Biochemist: Which surface does this minibinder cover on its target, a general odorant-binding protein 83a-like from Microplitis?

Target: MMCNIYTIAFATFFIMSINFFHTEGLLKIEQVENMMKPMGKSCAAKTGLTPELQEAHKNRDFVDDEKLKCYIYCICKMTKMLDKDNNVNLDSVRKQLRAVLPEDLAEKSIKAHEECTAKVTTKESCELAYQYAICFHGIVPDLYFFP

Starting binder: MSPEDREKYDALVAEKAGLFIDKLKEEGLLDDEEADELRAEIEAKMDKWLEENAGSGPDEDDILSAVWNVLIDILQ

Predicted structure:
Amino acid sequence: MMCNIYTIAFATFFIMSINFFHTEGLLKIEQVENMMKPMGKSCAAKTGLTPELQEAHKNRDFVDDEKLKCYIYCICKMTKMLDKDNNVNLDSVRKQLRAVLPEDLAEKSIKAHEECTAKVTTKESCELAYQYAICFHGIVPDLYFFP
Amino acid sequence: MSPEDREKYDALVAEKAGLFIDKLKEEGLLDDEEADELRAEIEAKMDKWLEENAGSGPDEDDILSAVWNVLIDILQ
């Protein structure tokens, strides 16, 4: 059975197009967490996050401590999740999540972000980030990826 | 921007891009050739970002944040 040149060319073009747009670009949560470690290291240094507070946060114990709150806020700012007025930029959040996560996980995470944006009303920098993280983790604990 | 500032920012961009590329390679998501291509694309987009933003005096964290945002644009 002769394989025609159009079938081979189409398959090659389709494979190259898939690799260009989706070359293993979709990440699992663990891989997103690993990608965010440089931001976590910078924010831990900037806010004075102690090793004890960092360990508690990795276990998703949201200790009521200003250093942890400001650590979370620092990461929110670096990722452009928050604008200069401490409003959640849902367009930025959606873009980032759709770029890095599989579609079903991205949409689940986006829905939780939309809910927590509506629920958290404080504009106090570190307190906003803290309440938002608790809200988000409460809805989709397996999708909270801050290191 | 001054030649001194350009050299400083180019070094910071290379450093911050390397942090993300090294993580992607550790996860098995890039081979060496793909990493070289991604680095070149990040650096090209960051050249444009610097033309627009160097006047504001971005610090090291601003550069890290910008490299992240450029990477997200590439992955789109």

Structural biologist: A largely helical patch, where the target's Met35, Pro38, Met39 and Met78 are bordered by polar residues. The binder's first and third helices lie across it. All structures and effects here are computed, with no experiment to confirm them.

Biochemist: Take leucine in place of the binder's Glu27, which hydrogen-bonds to target Asn34, and tyrosine in place of Leu29, which touches target Leu27. Would this mutant lose grip?

Structural biologist: Yes, its predicted grip loosens sharply, leaving no reliable pose. Leucine cannot keep that hydrogen bond, but either edit could be responsible.

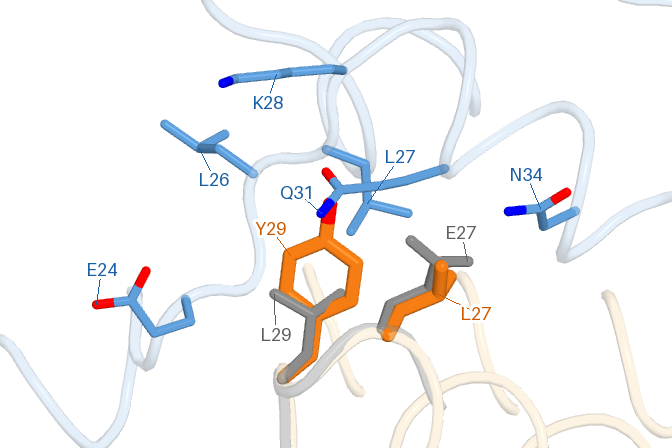
Leucine at 27 and tyrosine at 29, overlaid on the earlier pose near target Leu27 and Asn34, with old side chains gray, new ones orange and target residues blue. These views use one predicted model apiece and draw its polar contacts as dashes; some don't hold up in repeat predictions, and the text doesn't count them.

Biochemist: Evaluate arginine in place of Glu27 with proline in place of Ile72, which rests against target Lys95 and Gln96.

Structural biologist: A far worse predicted binder, with no trustworthy placement. Arginine reverses the charge, and proline probably disrupts the third helix.

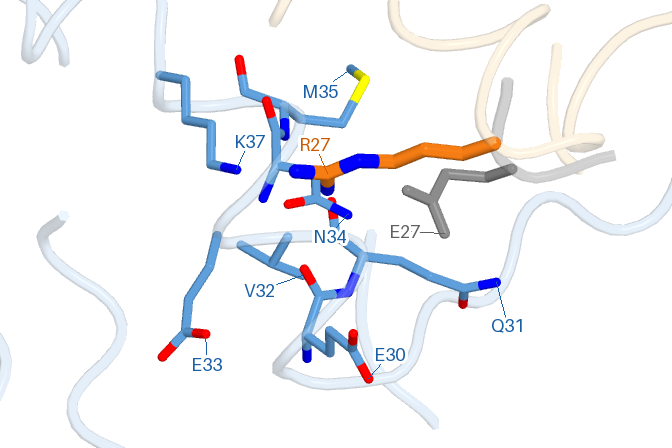
Arginine at 27, overlaid on the earlier pose near target Gln31 and Asn34.

Biochemist: Do alanine in place of Glu7 and glycine in place of Ala54 make a better binder? Neither original residue steadily touches the target.

Structural biologist: Yes, it is predicted to be better and becomes the best design so far, so both edits carry forward. Neither new residue makes steady contact, so the contacts don't explain the gain.

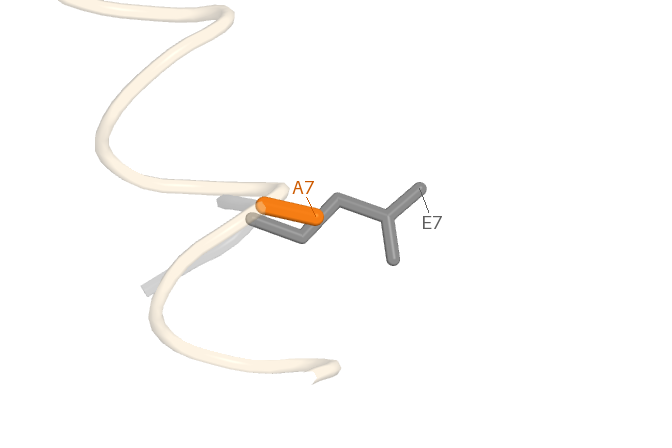
Alanine at 7, with no target residue close enough to draw.

Biochemist: Next come serine in place of Glu27 and leucine in place of Asn69, which hydrogen-bonds to target Met78's backbone. Is the complex more or less stable?

Structural biologist: Much less stable in the model, and the binder sits differently. Leu69 meets target Met39 and Met78, while Ser27 has no steady partner. Losing both hydrogen bonds may outweigh the added packing.

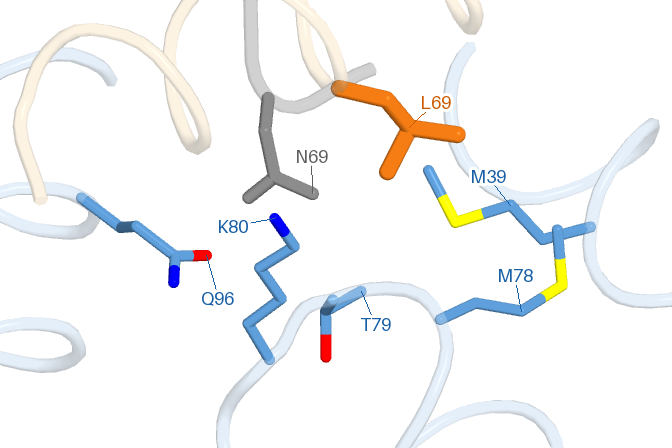
Leucine at 69 near target Met39 and Met78.

Biochemist: Would grip suffer with tyrosine in place of Leu29, beside target Leu27, and valine in place of Ile72, beside target Lys95 and Gln96?

Structural biologist: Yes, predicted grip falls steeply, and no dependable pose emerges. Tyrosine may be too bulky, or valine too short.

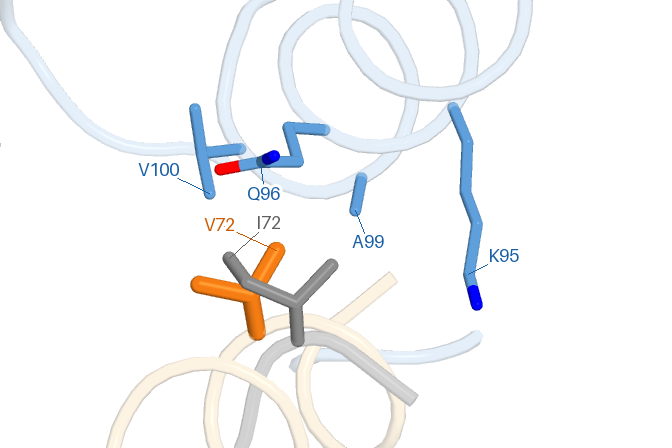
Valine at 72, overlaid on the earlier pose near target Lys95 and Gln96.

Biochemist: Evaluate phenylalanine in place of Glu37, which touches target Ile18, with methionine in place of Trp68. That tryptophan contacts target Met35, Met36, Met39 and Thr79 and hydrogen-bonds to Gln96.

Structural biologist: Far worse in the prediction, with placement uncertain. Methionine lacks tryptophan's broad ring and its NH donor, a plausible cause, though phenylalanine may contribute.

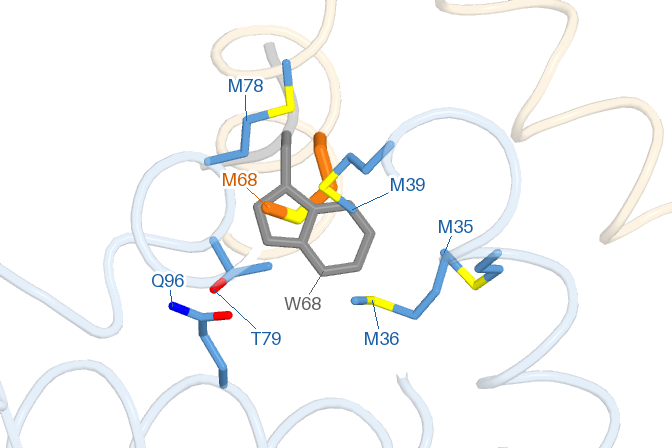
Methionine at 68 near target Met35, Met39 and Gln96.

Biochemist: Is the binder better with isoleucine in place of Leu19 and tryptophan in place of Lys23? Both originals touch target Pro38, and the lysine also meets Asn34 and Met35.

Structural biologist: No, it is predicted to be poorer. Ile19 keeps its contact, while Trp23 trades target Pro38 for Leu27 and Gln31. The binder's Leu24 and Glu27 lose their contacts, suggesting that the ring displaces its neighbours.

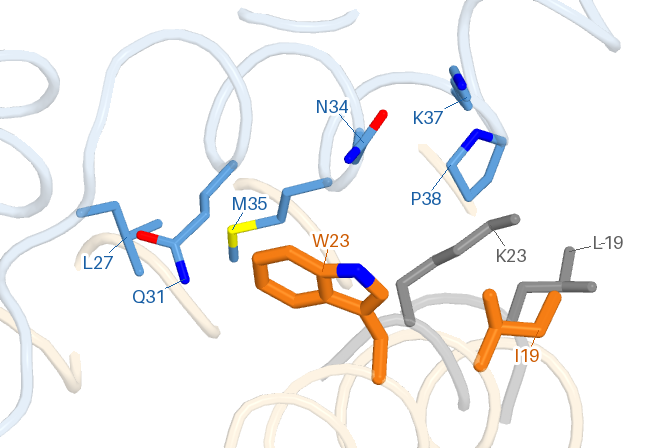
Tryptophan at 23 and isoleucine at 19 near target Asn34, Met35 and Pro38.

Biochemist: What happens to stability with arginine in place of Lys16, which has no steady contact, and glutamine in place of Glu27, the partner of target Gln31 and Asn34?

Structural biologist: The computed complex is far less stable, with no convincing pose. Glutamine can still hydrogen-bond, so glutamate's charge may matter, but the arginine could also be responsible.

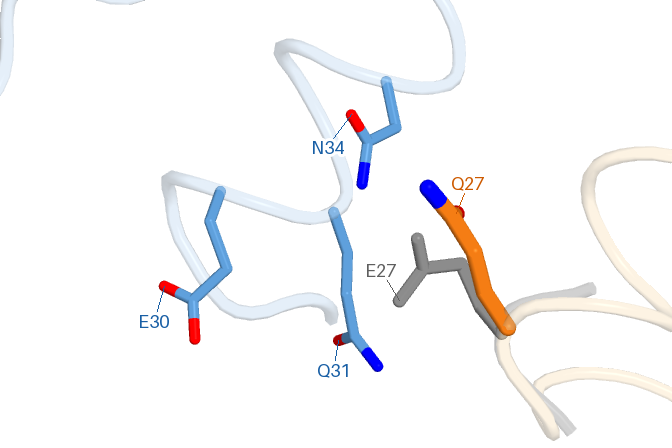
Glutamine at 27, overlaid on the earlier pose near target Gln31 and Asn34.

Biochemist: Would arginine in place of Glu27 and valine in place of Ile72 cost grip? The originals meet target Asn34 and Gln96, respectively.

Structural biologist: Yes, the expected grip is far looser, and the pose is unresolved. Each edit has already appeared in another much poorer mutant, so I can't separate them.

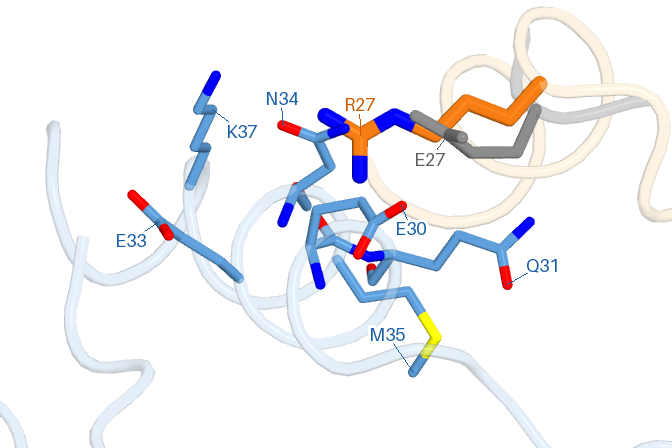
Arginine at 27, overlaid on the earlier pose near target Gln31 and Asn34.

Biochemist: Evaluate phenylalanine in place of Leu24, which touches target Met35, with threonine in place of Ile72, against target Lys95 and Gln96.

Structural biologist: A much worse binder, by prediction. Phe24 adds target Leu26, but Thr72 keeps only Gln96. The binder's Leu29 and Glu33 also lose target Leu27 and Phe14. A bulkier residue at one site and a smaller, polar one at the other may upset the fit.

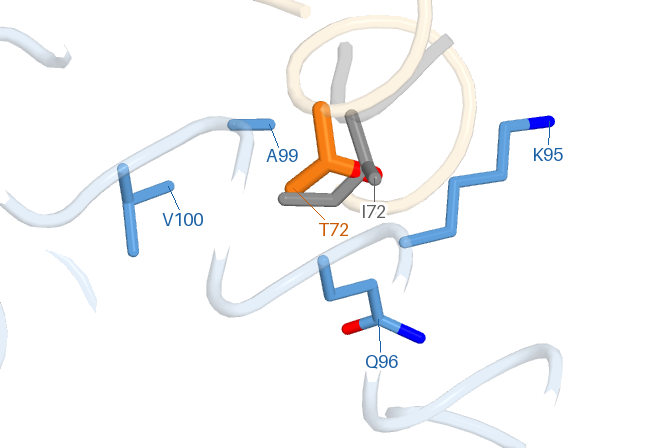
Threonine at 72 near target Lys95 and Gln96.

Biochemist: Do serine in place of Trp68, which lies on the target's methionines, and leucine in place of Ile72, beside target Gln96, give a better binder?

Structural biologist: No, it is modelled as far poorer and cannot be placed reliably. Serine would leave the ring's space largely empty, though leucine's different branching may also matter.

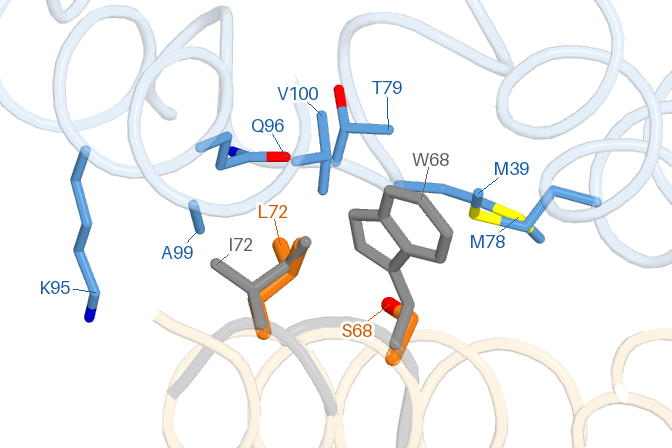
Serine at 68 and leucine at 72, overlaid on the earlier pose near target Met39 and Gln96.

Biochemist: Consider isoleucine in place of Lys23, against target Asn34, Met35 and Pro38, and methionine in place of Leu75, against target Phe21. More or less stable?

Structural biologist: More stable in the prediction, making this the best design so far, and both edits stay. Ile23 keeps the same partners, while Met75 switches to target Gly25, Leu27 and Val100. The binder's Glu33 loses target Phe14. A compact, uncharged residue may suit the mostly nonpolar spot at 23, and flexible methionine may fit its new neighbours well, but neither edit is isolated.

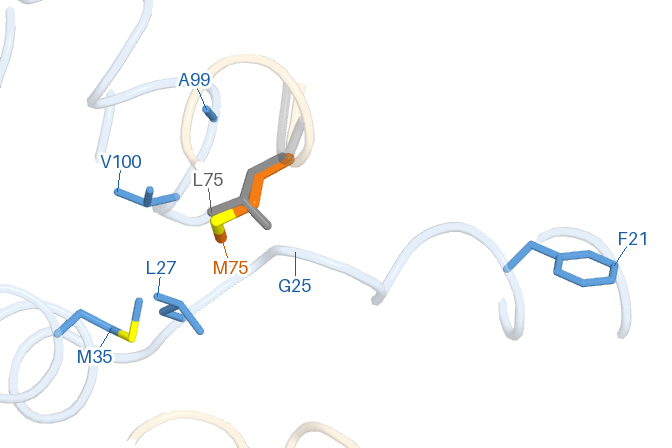
Methionine at 75 near target Gly25, Leu27 and Val100.

Biochemist: Would grip loosen with glutamate in place of Phe20, which covers target Met35 and Pro38, and glycine in place of Ser65, which hydrogen-bonds to target Met78's backbone?

Structural biologist: No, predicted grip stays about the same, and neither edit is kept. Glu20 retains only target Pro38, and Gly65 just grazes Met78. The ring and the hydrogen bond both seem dispensable here.

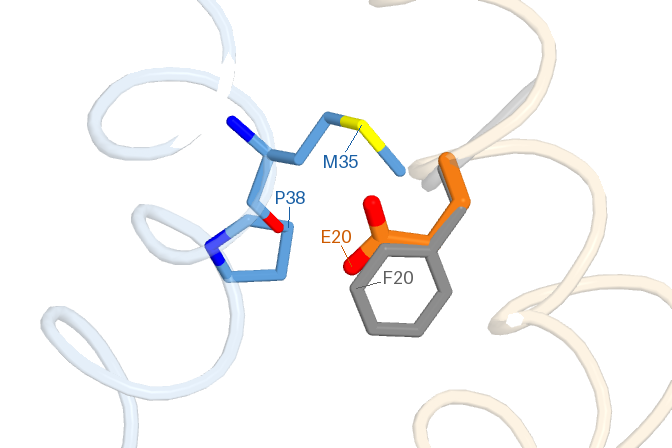
Glutamate at 20 near target Met35 and Pro38.

Biochemist: At those same sites, evaluate leucine in place of Phe20 with glutamate in place of Ser65.

Structural biologist: A far worse predicted binder. Leu20 keeps only target Met35, and Glu65 touches Met78 without the hydrogen bond. The binder's Asn69 gains target Lys80, while its Asp61 leaves Met78. Since glycine is tolerated without that bond, glutamate's size or charge is a suspect, though leucine isn't cleared.

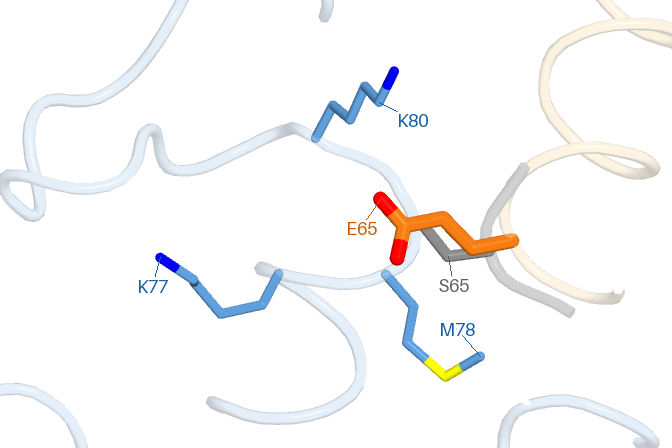
Glutamate at 65 near target Met78 and Lys80.

Biochemist: Is the binder better with methionine in place of Leu24, on target Met35, and arginine in place of Gln76, on target Lys95?

Structural biologist: No, it is predicted to be on par, and the edits are dropped. Both contacts persist. Arginine brings a like charge near target Lys95, but a chain end may have the freedom to accommodate that.

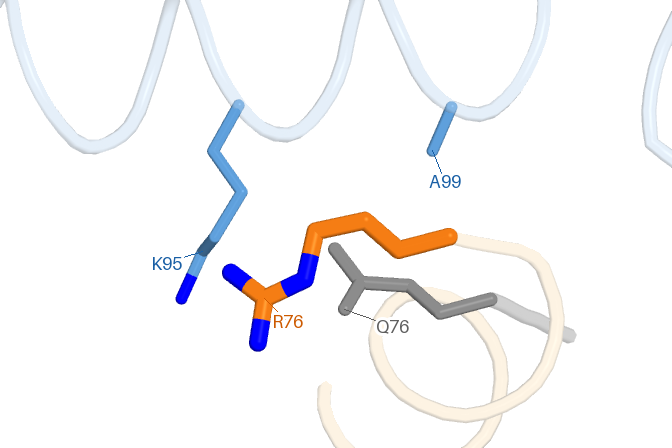
Arginine at 76 near target Lys95 and Ala99.

Biochemist: Is the complex more or less stable with threonine in place of Leu29, against target Leu27, and aspartate in place of Glu43, which has no steady contact?

Structural biologist: Less stable, as modelled. Thr29 exchanges the leucine contact for a hydrogen bond to target Gln31, and Asp43 has no steady partner. The bond probably doesn't repay the lost nonpolar packing, though aspartate could also weaken the second helix.

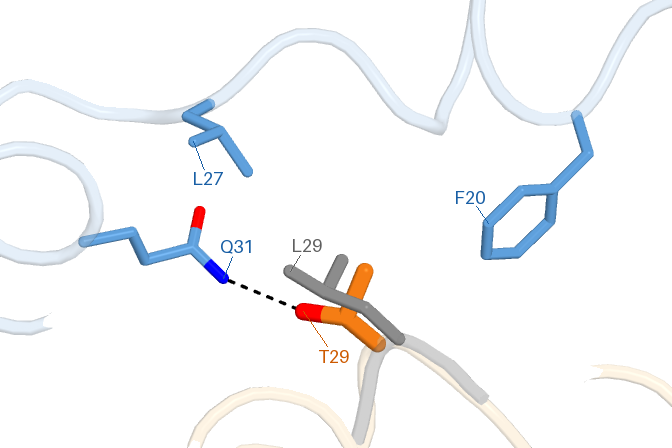
Threonine at 29 near target Leu27 and Gln31.

Biochemist: Which design is best overall?

Structural biologist: The one carrying Ala7, Ile23, Gly54 and Met75, which is predicted to bind far better than the start.

Final binder: MSPEDRAKYDALVAEKAGLFIDILKEEGLLDDEEADELRAEIEAKMDKWLEENGGSGPDEDDILSAVWNVLIDIMQ

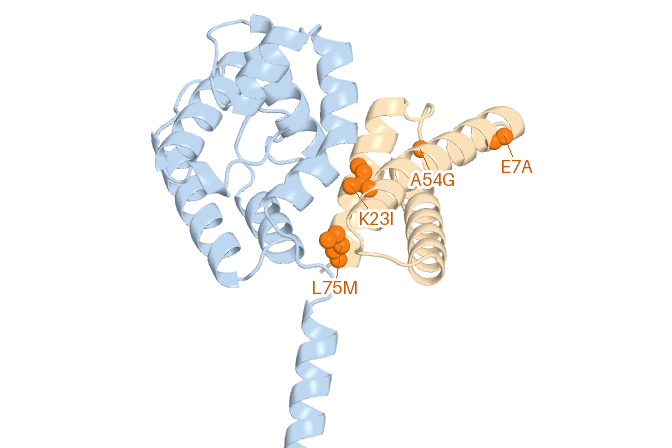
The final complex, with the target pale blue, the binder pale orange and the changed side chains as orange spheres.

Biochemist: So what does this target want from a binder?

Structural biologist: The predictions favor a broad, hydrogen-bonding ring like Trp68 on the target's methionines, surrounded by moderately sized nonpolar residues at binder positions 23, 29, 72 and 75. At the rim they favor Glu27, bonded to target Gln31 and Asn34. The binder's Leu64 also lies on the methionines, and its Asp61 and Asp73 pair with target Lys46 and Lys95, though none of the three is varied. Binder positions 20, 24 and 76 allow some change. The predictions argue against replacing Glu27, Trp68 or Ile72, against aromatic bulk at 23 or 29, and against glutamate at 65. Every edit comes paired with another, so these preferences remain inferences.